Client: Which surface of the target does this binder cover?

Consultant: It covers a patch of loops rich in serine, threonine and glycine, together with the acidic face of a neighboring helix. The target is a bacterial flavodoxin-like domain-containing protein, and the binder is a three-helix minibinder of 77 residues. All structures and binding outcomes here are computed, not measured.

Client: The target sequence is: MNFVILYGTESGNAETVADDLVDELSADNDVQSIDMTDVELDTLTADAFYLVVCSTHGDGGLPASAVPFAEVLDAEQPDLTGIRYAMFGLGDSSYETYSRGSERIDERLTALGATRVGDYGRHDASDGSLPNDTALEWVRNLVAGLDADADADADLDDVAAVAR

The starting binder is: SYEEELRAYLRFRLEVQHEWLERRLRRARARRGEEGGEERVRRAEEQLARAEELMRQYEEGGDAERILAELRRMSYS

Folding the sequences together gives this model.
Amino acid sequence: MNFVILYGTESGNAETVADDLVDELSADNDVQSIDMTDVELDTLTADAFYLVVCSTHGDGGLPASAVPFAEVLDAEQPDLTGIRYAMFGLGDSSYETYSRGSERIDERLTALGATRVGDYGRHDASDGSLPNDTALEWVRNLVAGLDADADADADLDDVAAVAR
Amino acid sequence: SYEEELRAYLRFRLEVQHEWLERRLRRARARRGEEGGEERVRRAEEQLARAEELMRQYEEGGDAERILAELRRMSYS
Repeated sequence: MNFVILYGTESGNAETVADDLVDELSADNDVQSIDMTDVELDTLTADAFYLVVCSTHGDGGLPASAVPFAEVLDAEQPDLTGIRYAMFGLGDSSYETYSRGSERIDERLTALGATRVGDYGRHDASDGSLPNDTALEWVRNLVAGLDADADADADLDDVAAVAR
Repeated sequence: SYEEELRAYLRFRLEVQHEWLERRLRRARARRGEEGGEERVRRAEEQLARAEELMRQYEEGGDAERILAELRRMSYS
């Protein structure tokens, strides 16, 4: 598949998660990562599957590198119909604002017509895990689900061909 | 005791975080020549230095609950 990771980071944690996801997926896929501050909306394409990785800053705010992306989405209101993505957020469940930074991006993408695929991945700093370990487990489950859907579609096509 | 268990847990957490931050710094240095590479290196050095300061506080008998709270904050921002 063609994966594009969009990351929003304050201290570099989401960037490091994105780097680990690139390493994990590159053996079998085309993978790149892009800082949200550098994303150009006219390059978003249905030909890629997006992995969106975003940290939480302060009291549930966007991390610094996600702010320009959110502002451009708000200003331009693009039609993201046909764009597919999966969401991964960093946070701490001991706060009411748990993973709220990533949720602010997720809500914008969904409101503009993008389709979130799979489980919303959430790192929880309160449980002692590293965000990269949680993200690797999450992406492995995501890819397994994507592969299973592709296999099911191929099987249905084969059954239909035989029946004709 | 609780305190002994907390300090053992904290030592484990500090060692794991330190190894992860060292790996992050090595990756940043390997990509230094790319656009933004110097800033990535500086950011990685700062985070590693923060973790090493917490490790020093731990070795000096610092408050384990405070050190663990700071370590948690480092991991999600």

What does changing binder Arg24 to Phe do?

Consultant: Arg24, on the first helix, hydrogen-bonds to the backbone of target Ser11 and rests against Gly12 and Thr16. The change is predicted to impair binding relative to the start, and no reliable bound arrangement emerges. A nonpolar ring probably suits this polar backbone poorly.

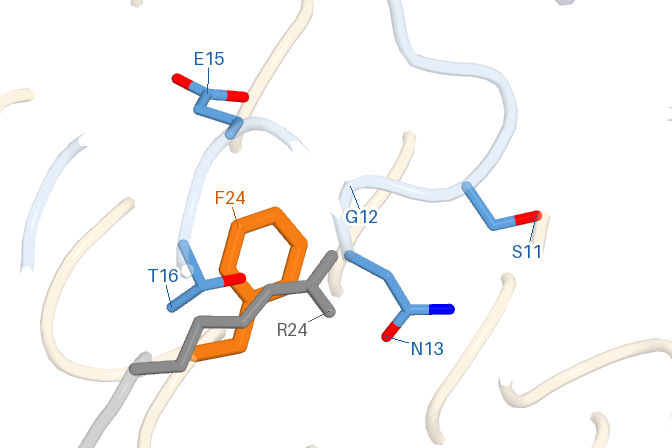
Binder Arg24 to Phe, with the old side chain gray, the new one orange, and target residues including Ser11, Gly12 and Thr16 blue. The close-ups each come from a single predicted structure, whose polar contacts are dashed; the text counts only contacts that most of the models share.

Client: What about Arg13 to Leu, on the same binder helix?

Consultant: Arg13 lies against target Gly128. Leucine scores below the start, and the binder's placement becomes uncertain. The site may need arginine's reach or its charge, since this side of the target is acidic.

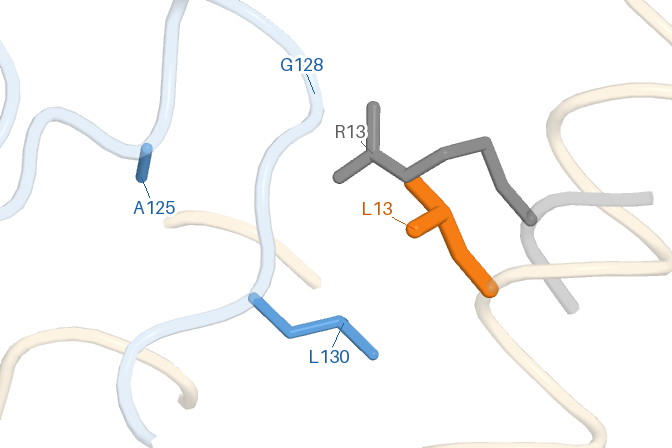
Binder Arg13 to Leu, near target Ala125, Gly128 and Leu130.

Client: How does the binder fare with Gln17 to Tyr plus Tyr76 to Leu?

Consultant: Gln17, on the first helix, only grazes target Leu130. Tyr76, on the third, shares a backbone hydrogen bond with target Thr56 and contacts Leu90, Gly91, Asp92, Tyr95 and Ala125. The pair ranks lower than the start. With no dependable model of the complex and two changes at once, neither can be singled out.

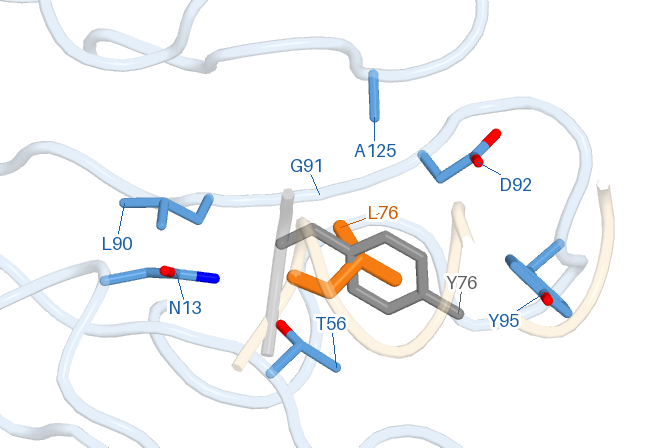
Binder Tyr76 to Leu, among target Thr56, Leu90, Gly91, Asp92 and Tyr95.

Client: And binder Trp20 to Asn?

Consultant: Trp20 spreads from the first helix across target Asn13, Thr16, Leu130 and Asn132. This step is predicted to be deleterious. The new contacts are unclear, but asparagine is probably too small to cover the same surface.

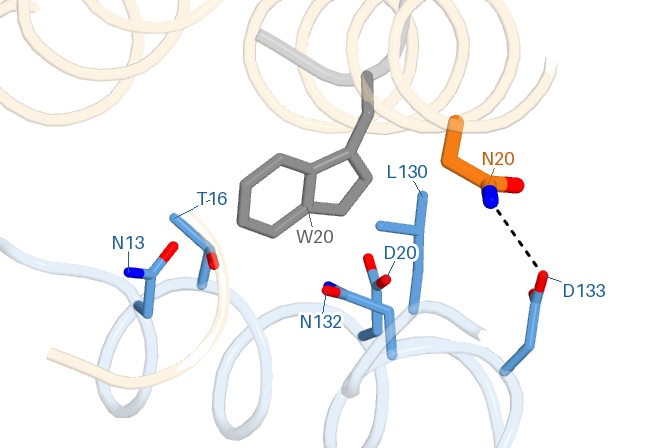
Binder Trp20 to Asn, beside target Asn13, Thr16, Leu130 and Asn132.

Client: What happens with Ser75 to Gly, on the binder's third helix?

Consultant: Ser75 lightly brushes target Asn13, Leu90, His123, Ala125 and Pro131. Glycine scores below the start and yields no convincing docked structure. Such faint contacts explain little, though glycine's flexibility might loosen the end of the helix.

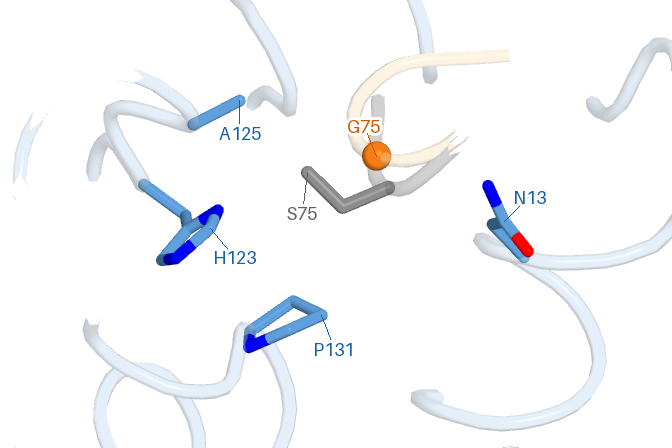
Binder Ser75 to Gly, with target Asn13, His123, Ala125 and Pro131.

Client: Suppose the change is binder Arg24 to His?

Consultant: That replaces the arginine reaching the backbone of target Ser11 beside Gly12 and Thr16. The variant ranks lower than the start. Its binding geometry is unresolved, but histidine, like phenylalanine, may fit this loop less well than a flexible polar chain.

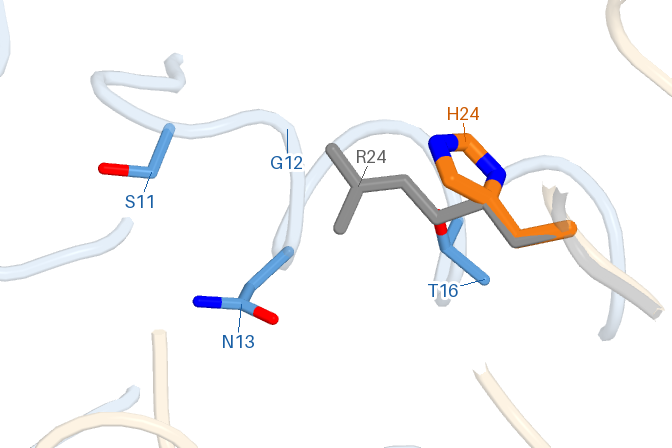
Binder Arg24 to His, laid onto the earlier design's pose beside target Ser11, Gly12, Asn13 and Thr16.

Client: What about binder Met74 to Gln together with Ser77 to Leu?

Consultant: Met74, on the third helix, hydrogen-bonds through its backbone to target Asn13, while the binder's terminal Ser77 bonds to target Ser11. Together the changes are predicted to impair binding, so the start remains the running best. No trustworthy placement results. Losing the serine hydroxyl could matter, but the two effects cannot be separated.

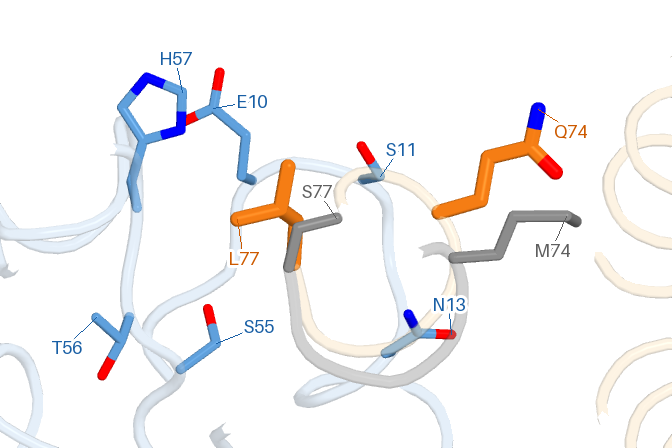
Binder Met74 to Gln and Ser77 to Leu, near target Glu10, Ser11, Asn13 and Ser55 to His57.

Client: How do binder Arg40 to Ala and Tyr76 to Gln do together?

Consultant: Arg40, on the second helix, forms a salt bridge with target Glu15. Tyr76 bonds to the backbone of target Thr56 and lies against Leu90 to Asp92, Tyr95 and Ala125. This variant scores far above the start and becomes the running best, carrying both changes forward.

Ala40 makes no lasting contact. Gln76 keeps the backbone bond, nestles against target Thr56, Gly91 and Tyr95, and adds a hydrogen bond to the backbone of Gly58. Elsewhere, binder Arg13 leaves target Gly128 for a salt bridge with Asp92. Binder Phe12 and Val16 settle on target Gly128, while binder Val16 and Trp20 leave target Leu130. A slim amide plausibly suits these loops better than a bulky ring, although this step alone cannot divide the credit.

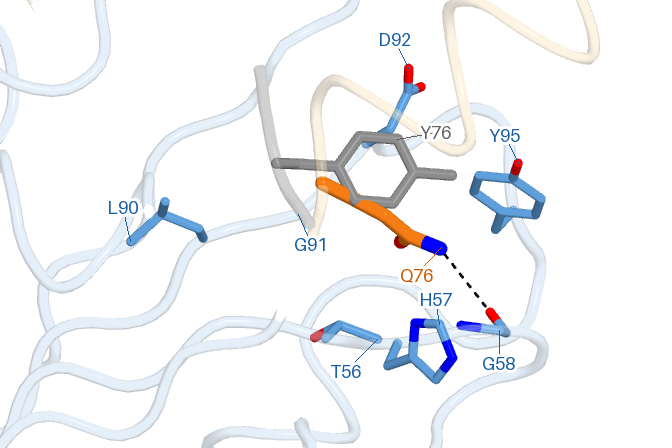
Binder Tyr76 to Gln, among target Thr56, Gly58, Gly91 and Tyr95.

Client: What if the binder keeps Ala40 but changes Gln76 to Tyr?

Consultant: Gln76 bonds to the backbones of target Thr56 and Gly58. Restoring tyrosine ranks far lower than the running best and leaves the complex poorly defined. This isolates glutamine as important when Ala40 is present, probably because its amide both fits the space and reaches target Gly58.

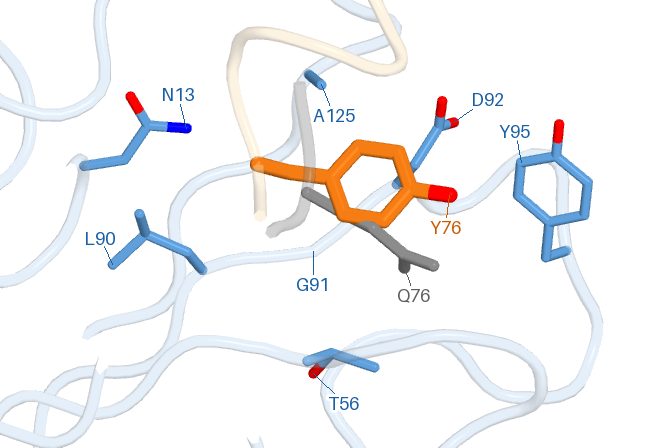
Binder Gln76 to Tyr, near target Thr56, Leo90, Gly91 and Tyr95.

Client: And Phe12 to Tyr, on the binder's first helix?

Consultant: Phe12 sits against target Gly128. The change is predicted to be strongly deleterious, with no credible bound position. The added hydroxyl might crowd the loop or be buried without a partner, but the contacts do not settle why the effect is so large.

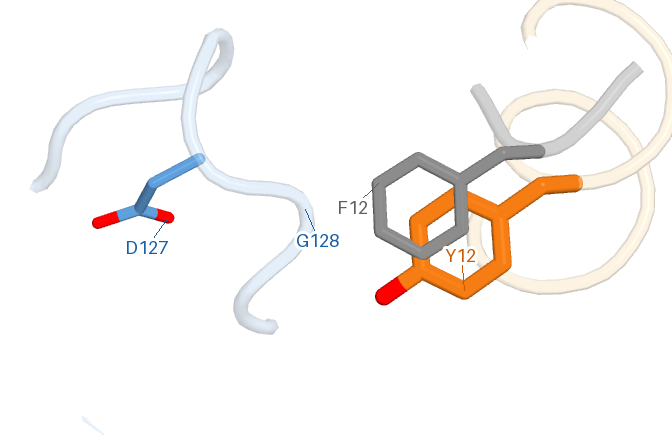
Binder Phe12 to Tyr, beside target Asp127 and Gly128.

Client: What comes of binder Val16 to Asn with Gln76 to Leu?

Consultant: Val16, on the first helix, touches target Gly128, and Gln76 bonds to target Thr56 and Gly58. The pair scores far below the running best, and its contacts cannot be assigned reliably. Leucine has no side-chain hydrogen bond to offer, and asparagine makes a nonpolar contact polar. Either could be responsible.

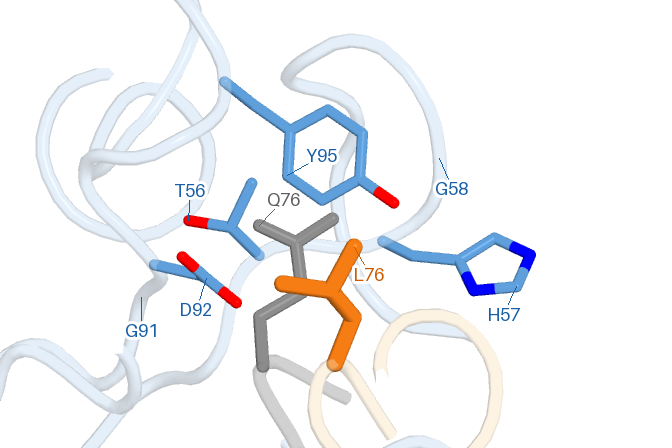
Binder Gln76 to Leu, with target Thr56, Gly58, Gly91 and Tyr95.

Client: How about binder Arg23 to Tyr?

Consultant: Arg23, on the first helix, pairs with target Asp20 in the starting design, but in the running best it only skims Asn132. Tyrosine is predicted to improve binding and joins the running best. It lies against target Thr16 and Asp20 and hydrogen-bonds to Asp20. Binder Arg24 also gains packing against target Asn13, while binder Glu19 and Arg27 lose theirs against target Leu130 and Asp20, respectively. The likely benefit is that an underused position now supplies both a broad ring and a hydrogen bond.

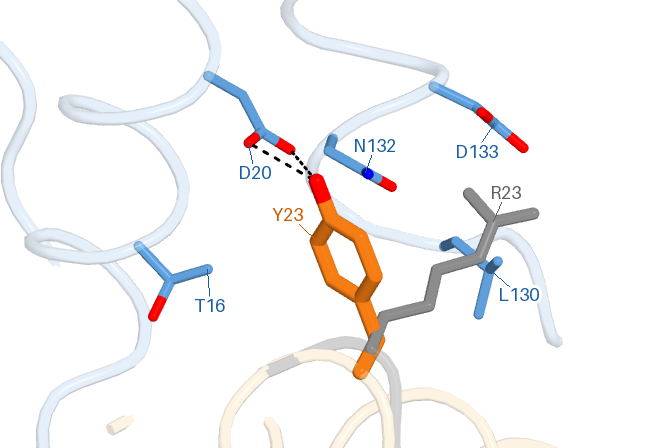
Binder Arg23 to Tyr, near target Thr16, Asp20 and Asn132.

Client: What does binder Arg27 to Leu do, one turn further along?

Consultant: Arg27 leans on target Asp19 and forms salt bridges with Asp20 and Asp23. Leucine is predicted to impair binding severely, and the binder has no well-defined placement. This acidic cluster probably needs a positive partner, which leucine cannot provide.

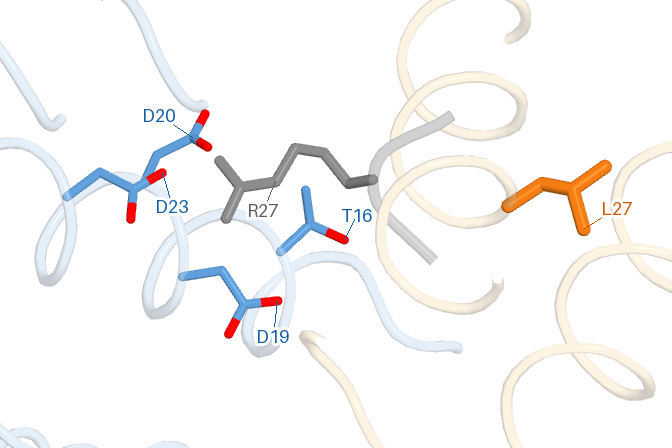
Binder Arg27 to Leu, laid onto the earlier design's pose beside target Asp19, Asp20 and Asp23.

Client: And binder Trp20 to Asp combined with Arg43 to Asn?

Consultant: Trp20 now hydrogen-bonds to target Asn13 and covers Thr16, Val17, Pro131 and Asn132. Arg43, on the second helix, touches target Ser11 and forms a salt bridge with Glu15. The combination ranks far lower than the running best. Binder Asp20 retains only target Pro131, and binder Asn43 scarcely reaches target Ser11. Some packing appears elsewhere, but binder Arg24 and Arg73 lose hydrogen bonds to target Asn13 and Tyr95, respectively. Swapping a large ring for a small acid near an acidic surface is a plausible cause, though it is not isolated here.

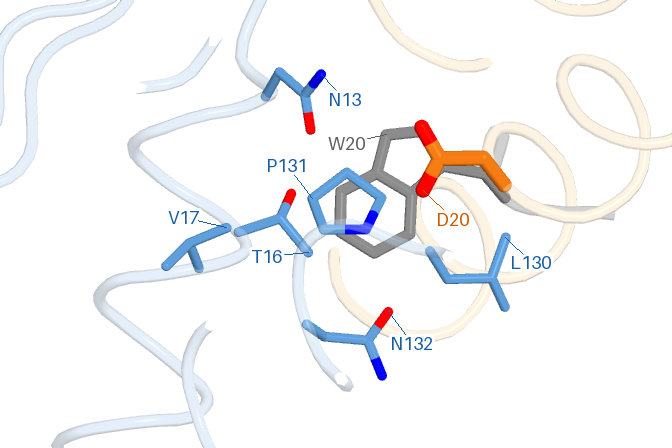
Binder Trp20 to Asp, among target Asn13, Thr16, Val17, Pro131 and Asn132.

Client: What about binder Arg24 to Glu?

Consultant: Here Arg24 hydrogen-bonds to target Asn13 and the backbone of Ser11, and also touches Gly12 and Thr16. The change is predicted to be neutral, so arginine stays. Glu24 bonds to the backbone of target Asn13 and still contacts Thr16, while binder Arg43 picks up the backbone of target Ser11. Flexible hydrogen bonding may matter more than charge, although the phenylalanine and histidine results come from a different background.

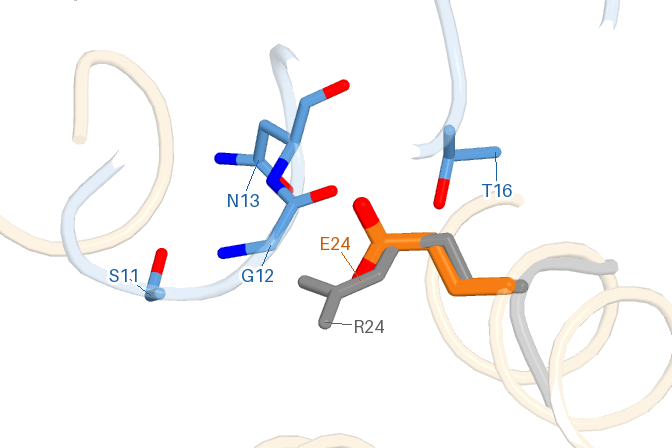
Binder Arg24 to Glu, beside target Ser11, Gly12, Asn13 and Thr16.

Client: How does binder Arg43 to Val fare?

Consultant: Arg43 contacts target Ser11 and pairs with Glu15. Valine scores about level with the running best and is not kept. It makes only glancing contact with target Ser11, suggesting that the salt bridge contributes little.

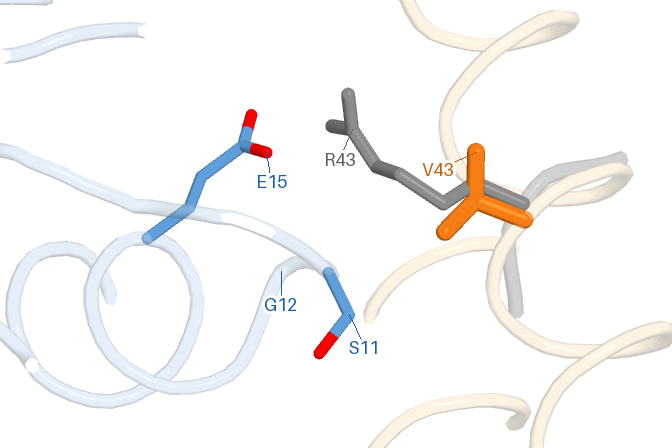
Binder Arg43 to Val, near target Ser11, Gly12 and Glu15.

Client: And Arg73 to Met, on the binder's third helix?

Consultant: Arg73 hydrogen-bonds through its backbone to target Tyr95. Methionine ranks about the same, leaving the running best unchanged. It just brushes target Tyr95, while binder Phe12 gains contact with target Asp127. The arginine side chain appears dispensable.

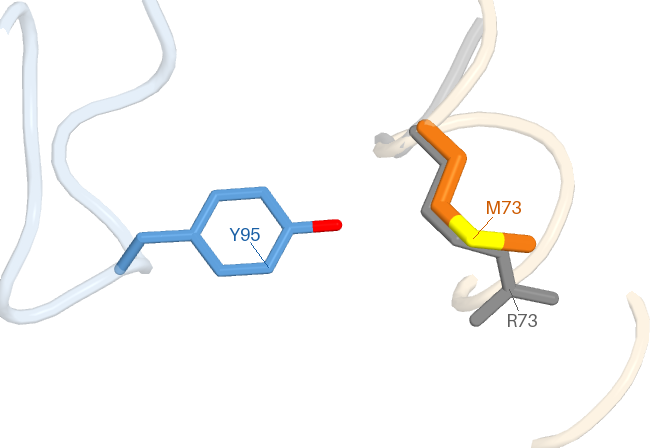
Binder Arg73 to Met, beside target Tyr95.

Client: Which design ranks highest overall?

Consultant: The binder carrying Arg23 to Tyr, Arg40 to Ala and Tyr76 to Gln. It scores far above the start, and its interface is predicted with confidence.

Its sequence is: SYEEELRAYLRFRLEVQHEWLEYRLRRARARRGEEGGEEAVRRAEEQLARAEELMRQYEEGGDAERILAELRRMSQS

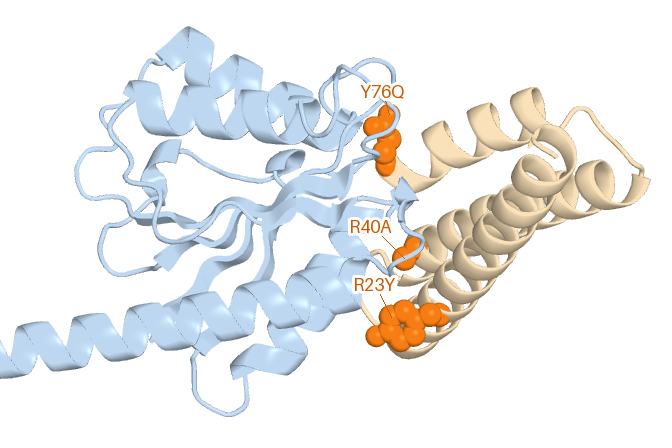
The whole final complex, with the target pale blue, the binder pale orange, and the side chains that differ from the start as orange spheres.

Client: What does this target want from a binder?

Consultant: Along the binder's first helix, the predictions favor a large aromatic at position 20, a hydrogen-bonding ring at 23, and a positive side chain at 27 facing target Asp20 and Asp23. They also favor binder Phe12 against target Gly128, and binder Arg13, which reaches target Asp92. At binder position 76 they prefer glutamine, whose amide can bond to the target's loop backbone.

Binder position 24 accepts a flexible polar chain of either charge, positions 43 and 73 tolerate the single replacements tried, and salt bridges to target Glu15 seem optional. In the binder, the predictions argue against leucine at 13 or 27, small polar residues at 20, rings at 24, glycine at 75, and tyrosine at 12 or 76. Leucine at 76 also looks unfavorable, though it appears only alongside other changes.